Engineer: Let's start with the two sequences.
Target: MRSCLFLSLVSISTAIYSQQFSNPLDVDKFEKTGICEACDLSNDFYLFTNKNGAINLSYSNLNRSSLSIWGNHQLSKFNRIMATEFSLGAADFSYSDFSFANLKKARMNHCNFTSSDFSGANLSGASLAGANLYNAKITQEQLKSLSSFCNAILPDGKIGSCNFTHS
Starting binder: DEKLLEHKRKIKQVWDESQDLQVEVKEKYGLSDEKRQGVIVKFKKEVDKDISLSLEEIRAAMQKVIDEAVEKRLKELQ

Structure prediction before any mutation:
């Protein structure tokens, strides 16, 4: 009957790094500054009102979260985030680092990703519909793994095709 | 705390559903990005008054704030 206590002690040790989306200090810091490295921001809705400034969420857990955001956030760092089913609001993320991010099934429609780096990112099932990927570092294999790039500007400047026979 | 988590999940779902409409409203009516984000601020304040709201009530709140923003913009455009 005391195995739950042992698991609680182990969970406390790991919770500092990955356990819950609701560390209030991390959430408050992120919402005020846009900076929260290796934070647990999962499973929550973030309303970000600053219109300018680089975001830094490197190594953070954003699984199943949403970021309502607008404006100019060039040179942001999203490298190595855990971001399955993450939803990103339409803003300017040009020249930003998404390398090695897990963005499986993420929704990143209408974002500006000009010259951004997706090297090593998992984009399986993600949507980039209407996004600007001009000069983005993204492979053909990554593009083929997307659920949509309908009306996106592709890395070479061509417009992404849509499936007009299905919704 | 389970209720709060469910409330946050419902907000995410409704916000995700509204994304394409938000972009359409911006393009069709010329709503600035700042005003569009202000619509979401108003939505969040309204739904956070009661964390027991149903998914449909939260959807209605989103539709209401979007409709109000469009109506206001149409009056500005004459």
């Amino acid at each position: 009957m005391r195995s739950c206590l042992f698991l609680s002690l182990v969970s406390i040790s790991t919770a500092i790094y990955s356990q819950q989306f609701s560390n209030p200090l991390d959430v408050d810091k992120f919402e005020k500054t846009g900076i929260c490295e290796a934070c647990d921001l999962s499973n929550d809705f973030y309303l970000f009102t600053n219109k300018n400034g680089a975001i830094n969420l490197s190594y953070s857990n954003l699984n199943r979260s949403s970021l309502s955001i607008w404006g100019n956030h060039q040179l942001s760092k999203f490298n190595r985030i855990m971001a399955t089913e993450f939803s990103l609001g339409a803003a300017d993320f040009s020249y930003s680092d998404f390398s090695f991010a897990n963005l499986k099934k993420a929704r990143m429609n209408h974002c500006n990703f000009t010259s951004s780096d997706f090297s090593g990112a998992n984009l399986s099932g993600a949507s980039l519909a209407g996004a600007n990927l001009y000069n983005a570092k993204i492979t053909q294999e990554q593009l083929k793994s997307l659920s949509s790039f309908c009306n996106a500007i592709l890395p070479d400047g061509k417009i992404g095709s849509c499936n007009f026979t299905h919704s | 705390d389970e209720k709060l988590l469910e409330h946050k999940r419902k907000i995410k779902q409704v916000w995700d559903e509204s994304q394409d409409l938000q972009v359409e409203v911006k393009e069709k009516y010329g709503l600035s990005d700042e005003k569009r984000q202000g619509v979401i601020v108003k939505f969040k304040k309204e739904v956070d008054k009661d964390i027991s709201l149903s998914l449909e009530e939260i959807r209605a709140a989103m539709q209401k704030v979007i409709d109000e923003a469009v109506e206001k913009r149409l009056k500005e455009l004459q």
The target is serine/threonine-protein kinase B from Legionella, or possibly one domain of it. Where does the binder sit?

Analyst: It is a 78-residue minibinder that uses two helices. Helix 1 runs past target residues D44, F45, R64 to S68, S87, R107 and H110. Helix 2 covers F45, L47, F48 and S68, and reaches the exposed loop tryptophan W70. All structures here are modelled, and every effect on binding is an estimate from those models that no experiment has tested.

Engineer: The first step is K44Q, on helix 2. What does it do?

Analyst: It makes a poorer predicted binder, so the starting design stays the parent. K44 lies against the target's strand residue F45, and Q44 does the same. The contacts don't explain the loss; the missing positive charge is one possible reason.

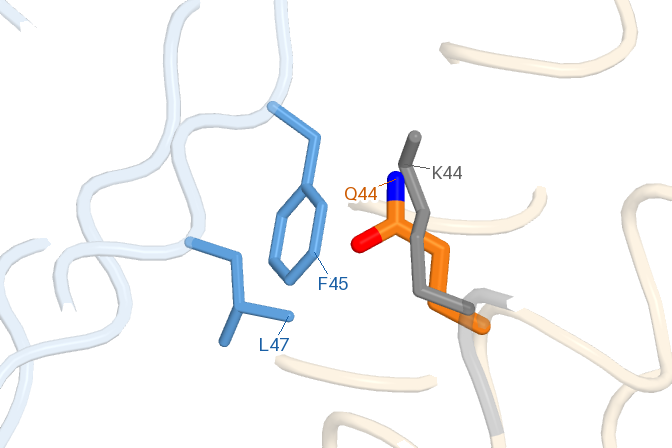
Close-up of K44Q, with the old side chain gray, the new one orange and target residues F45 and L47 blue. Only one of the repeated predictions is pictured each time, with dashes for its possible hydrogen bonds; a bond that most other predictions lack is treated as absent in the text.

Engineer: Next is L5I, near the start of helix 1.

Analyst: The predicted binding is about the same, and the parent stays. Both side chains rest on the target's F21, probably because they are similar in size and equally greasy. Nearby, K12 loses hydrogen bonds to S87 and the backbone of E85 but touches S66.

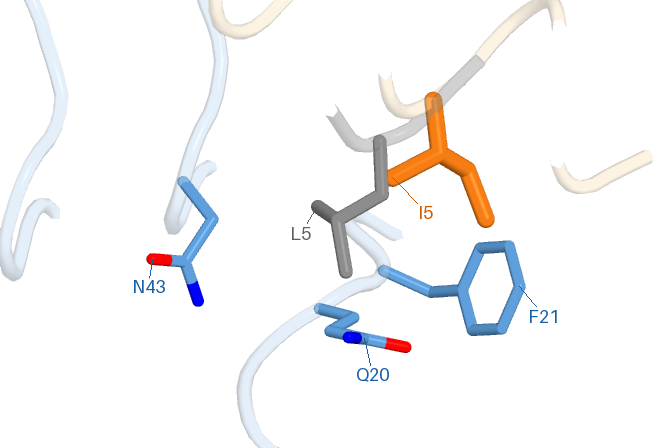
Close-up of L5I with target residues Q20, F21 and N43.

Engineer: Then two changes together on helix 1, K12V and V23A.

Analyst: The modelled interaction gets weaker, and the pair is dropped. K12 hydrogen-bonds to S66, S87 and the backbones of S65 and E85; V12 only touches F45 and S66. A23 still meets H110, as V23 does. Valine cannot replace lysine's polar contacts, which may account for the loss, but the two changes are not separated.

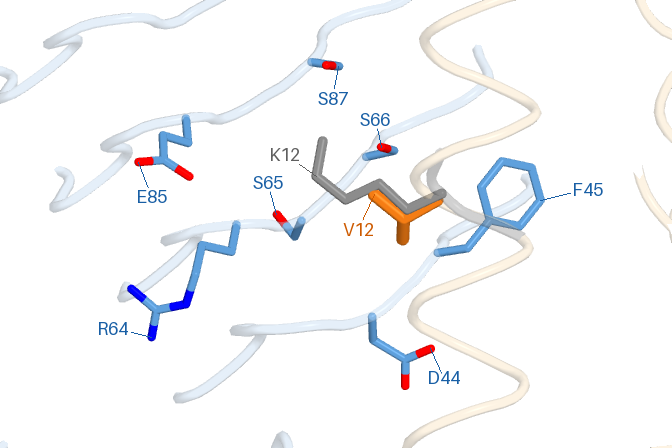
Close-up of K12V with target residues D44, F45, R64, S65, S66, E85 and S87.

Engineer: What about I40S, on helix 2 opposite the target's strands?

Analyst: This one is predicted to bind better and becomes the new parent. I40 sits against F45 and L47; S40 gives up both and hydrogen-bonds to S68 instead. A small polar residue may suit this serine-lined spot better than a greasy one. D16, D33 and R36 also gain hydrogen bonds in the model.

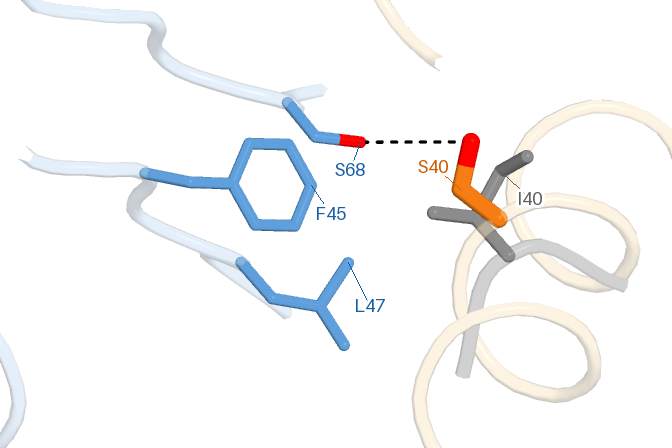
Close-up of I40S with target residues F45, L47 and S68.

Engineer: On that parent, D16E lengthens an acid on helix 1.

Analyst: A predicted loss, so D16 stays. E16 keeps the hydrogen bonds to S66 and S87 and also touches S87, but the link from the binder's backbone at 16 to R107 disappears. Hydrogen bonds from D20, D33 and R36 go too. The charge is unchanged, so the extra length is the likelier problem.

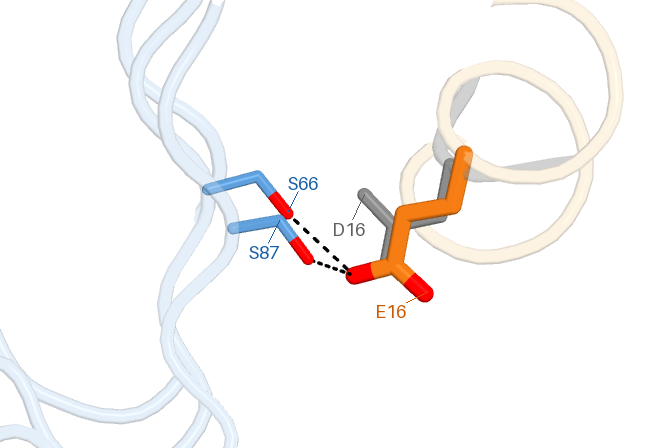
Close-up of D16E with target residues S66 and S87.

Engineer: W15F swaps one aromatic for a smaller one in the middle of helix 1.

Analyst: It is expected to be a much weaker binder, and the parent is kept. W15 spans F45, S66, L67, S68 and G89, and hydrogen-bonds to S68. F15 reaches only F45, S66 and S68, without that hydrogen bond. The smaller ring probably covers too little of the surface.

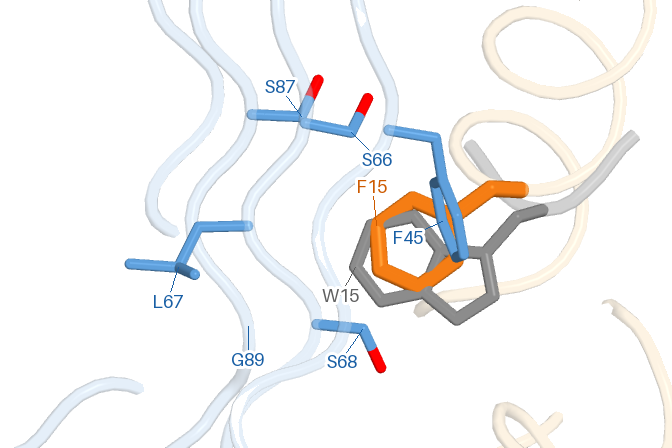
Close-up of W15F with target residues F45, S66, L67, S68, S87 and G89.

Engineer: Now another pair on helix 1: K8F with D20Q.

Analyst: The modelled interaction becomes far weaker, and both changes are discarded. In the parent, K8 forms a salt bridge with D44, and D20 forms one with R107 plus hydrogen bonds to N109 and H110. The variant has no settled placement on the target, so no new contacts can be read. Neither replacement carries a charge, so both salt bridges are impossible, but the model cannot say which change matters more.

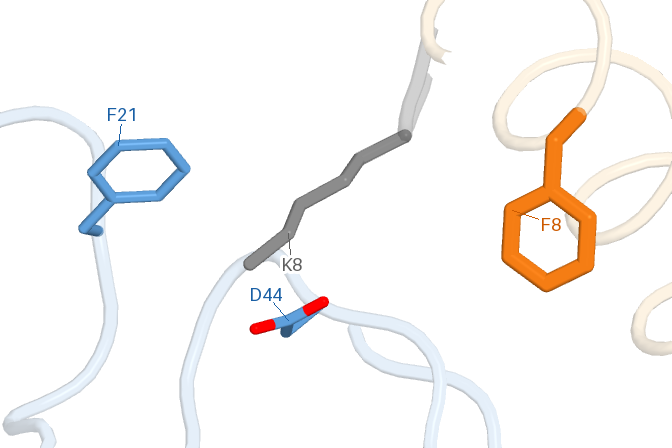
Close-up of K8F, the variant laid onto the earlier design's pose, with target residues F21 and D44.

Engineer: K12R keeps the positive charge at position 12. Does that help?

Analyst: Not noticeably: predicted binding is about level, and K12 stays in the parent. R12 still touches R64, S65 and S66, adds N43 and D44, and hydrogen-bonds to the backbones of N43 and R64 rather than to S66. Elsewhere R36 loses its bond to the backbone of I69. The new contacts seem only to offset the lost ones.

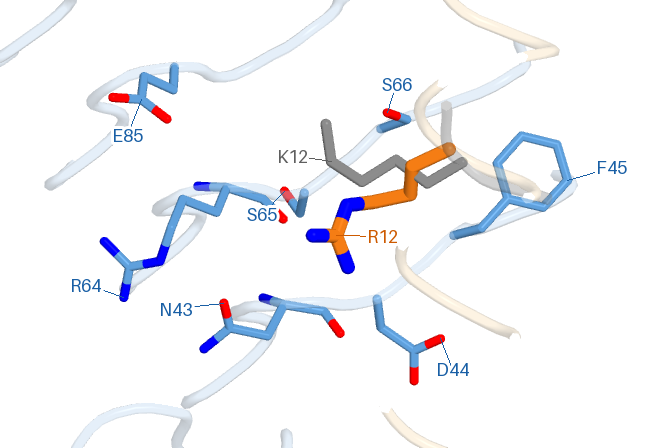
Close-up of K12R with target residues N43, D44, F45, R64, S65, S66 and E85.

Engineer: E34W puts a large aromatic on helix 2, near the target's W70.

Analyst: It is predicted to bind far worse, so E34 remains. E34 rests on W70, while W34 finds no lasting contact with the target. Q37 also loses hydrogen bonds to the backbones of F48 and S68. The bulky ring may simply not fit between the helix and the loop.

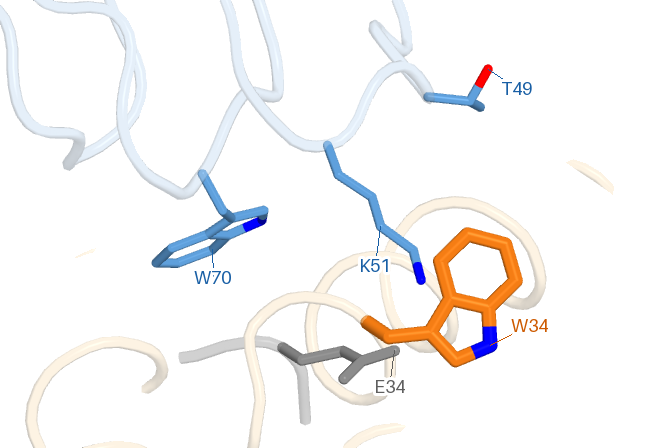
Close-up of E34W with target residues T49, K51 and W70.

Engineer: R36M is also on helix 2, and trades a charge for a greasy chain.

Analyst: The modelled interaction gets stronger, and M36 joins S40 in the new parent. R36 hydrogen-bonds to the backbones of I69 and A90; M36 gives those up and lies on W70. From helix 1, Q22, V23 and K26 now touch W70 as well, though E34 no longer does. A flexible, nonpolar side chain probably suits the broad aromatic face.

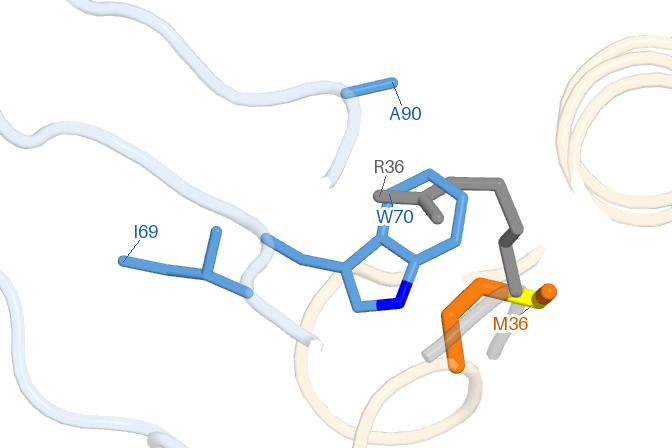
Close-up of R36M with target residues I69, W70 and A90.

Engineer: Does Q37R, one position along, add anything?

Analyst: No clear difference is predicted, so Q37 stays. Both side chains touch T49 and W70. R37 adds hydrogen bonds to N52 and the backbone of W70, yet the prediction hardly moves, and the contacts don't show why.

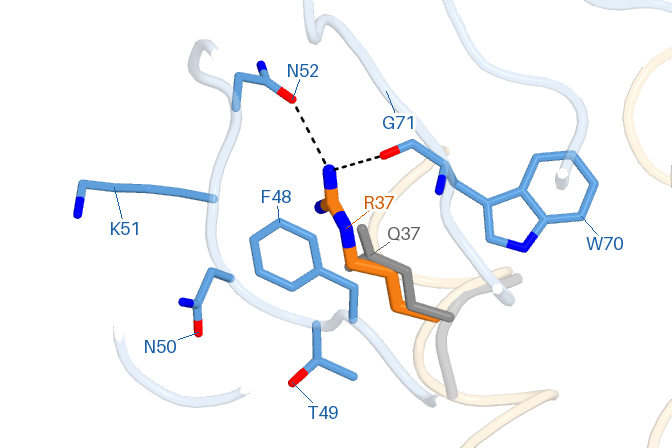
Close-up of Q37R with target residues F48, T49, N50, K51, N52, W70 and G71.

Engineer: And D33E, near the start of helix 2?

Analyst: Again there is little to choose between them, and D33 is kept. Either acid sits against W70 and G71, and the charge is the same, so a near-tie is unsurprising.

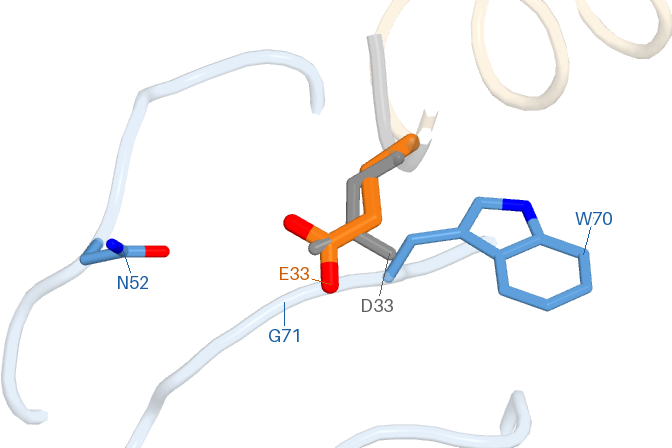
Close-up of D33E with target residues N52, W70 and G71.

Engineer: K12R returns, this time together with D16A.

Analyst: Together they give a predicted gain, and both go into the new parent. R12 again reaches from N43 to S66 and bonds to the backbones of N43 and R64. A16 drops the side-chain hydrogen bonds to S66 and S87 but keeps the backbone link to R107. W15 now touches S87, and Q37 bonds to the backbones of F48 and S68. K12R alone was neutral on an earlier parent, so D16A may contribute, but it is never tested by itself.

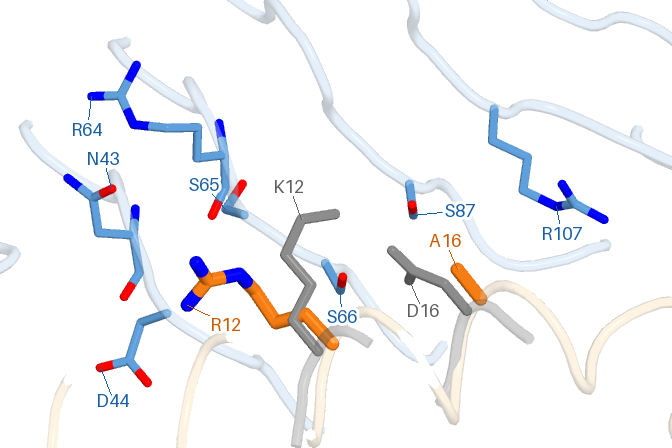
Close-up of K12R and D16A with target residues N43, D44, R64, S65, S66, S87 and R107.

Engineer: W15F also comes back, on this changed parent.

Analyst: Here it is about even with the parent, which keeps W15. F15 holds F45, S66, L67, S68 and S87 and misses only G89, while Q37 loses its contacts with S68. The phenylalanine covers more than it did before, which may be why the earlier heavy penalty is absent.

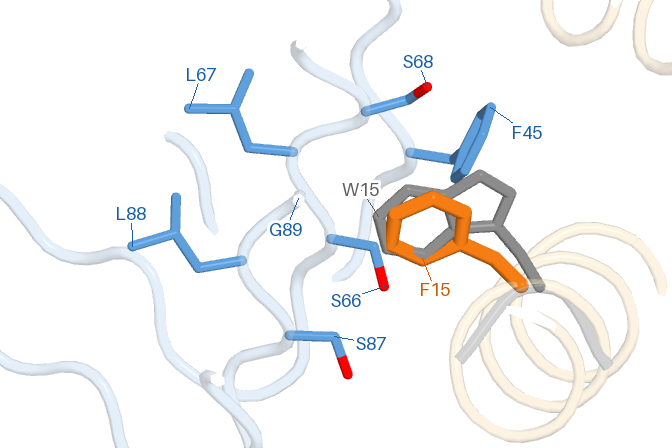
Close-up of W15F with target residues F45, S66, L67, S68, S87, L88 and G89.

Engineer: K44M tries a greasy chain of similar length at 44.

Analyst: It is a poorer predicted binder, so K44 stays. M44 touches F45 and L47 just as lysine does, though Q37 loses its contact with S68. Like K44Q, this removes a positive charge, which may matter even though no charged partner is seen.

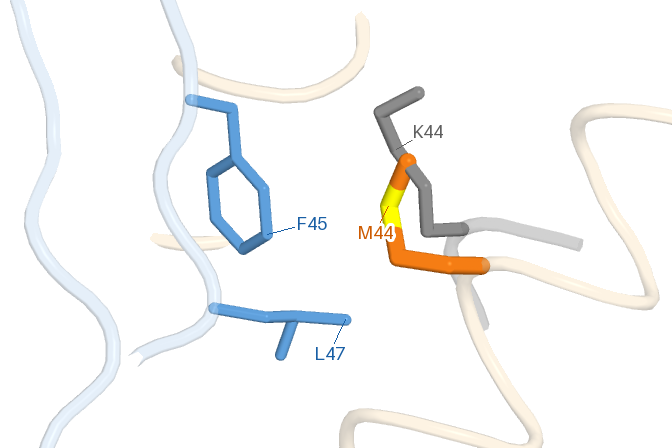
Close-up of K44M with target residues F45 and L47.

Engineer: With alanine now at 16, what does A16L do?

Analyst: Binding is predicted to worsen, and A16 is retained. L16 rests on R107, but the backbone hydrogen bond there is lost. R12 shifts from N43 and D44 to F45, and Q37 loses its bond to the backbone of F48. The larger side chain probably disturbs a close approach.

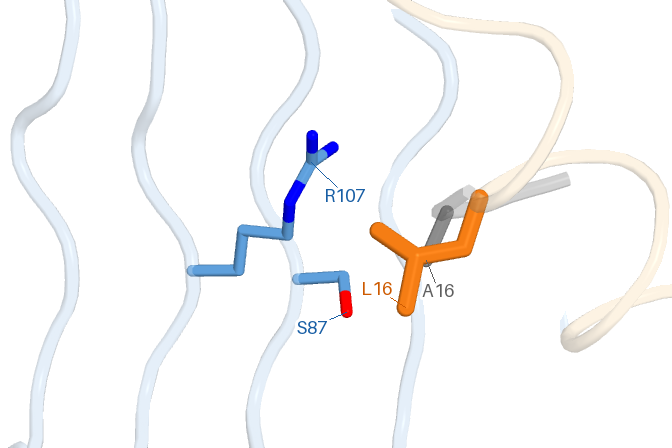
Close-up of A16L with target residues S87 and R107.

Engineer: Last, S40R places a long, charged chain at 40.

Analyst: This is a large predicted loss, and S40 stays. The hydrogen bond to S68 goes, and R40 makes only marginal contact with L47, S68 and W70. Q22, V23 and K26 all come away from W70. Arginine is probably too big for this spot.

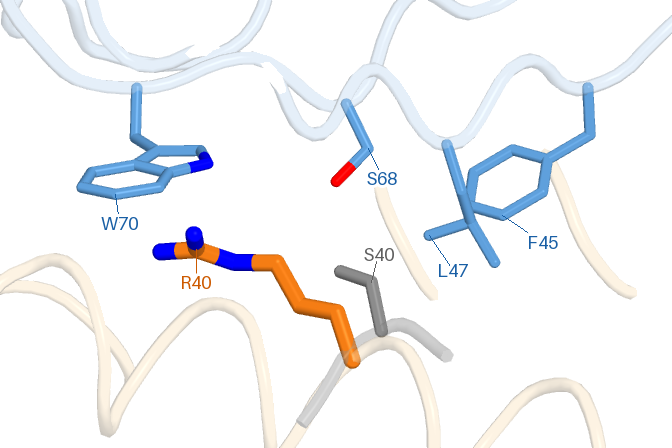
Close-up of S40R with target residues F45, L47, S68 and W70.

Engineer: So which design comes out on top?

Analyst: The parent carrying I40S, R36M, K12R and D16A, which is predicted to bind far better than the starting design.
Final binder: DEKLLEHKRKIRQVWAESQDLQVEVKEKYGLSDEKMQGVSVKFKKEVDKDISLSLEEIRAAMQKVIDEAVEKRLKELQ

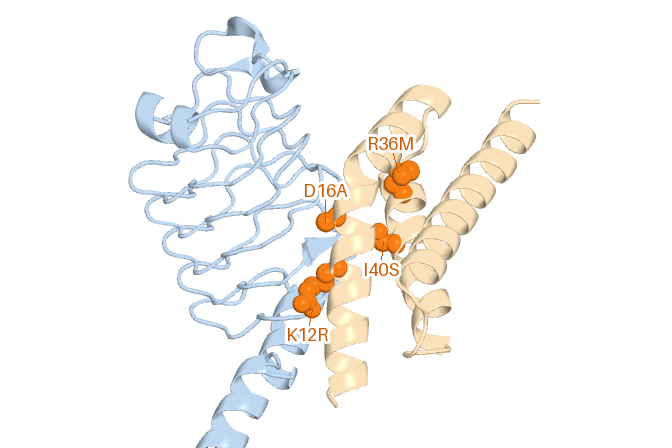
The whole final complex, target pale blue and binder pale orange, with the side chains that differ from the start as orange spheres.

Engineer: What does this target want from a binder?

Analyst: The predictions favor a broad aromatic at 15 over F45 and the 66 to 68 strand; tryptophan is the safer choice, since phenylalanine costs heavily on one parent and nothing clear on another. At 40 they favor a small polar residue near S68, over both isoleucine and arginine. At 36, a flexible greasy chain suits W70, but a tryptophan at 34 does not.

Position 16 appears to need a short side chain, as glutamate and leucine both lose; alanine's benefit is seen only alongside R12. Position 12 seems to want a long, positive chain, though valine was tried only with V23A. Keep lysine at 44. Keeping K8 opposite D44 and D20 near R107 and H110 looks prudent, though they were changed only together. Positions 5, 33 and 37 tolerate the similar or polar swaps tried, so they offer less to gain.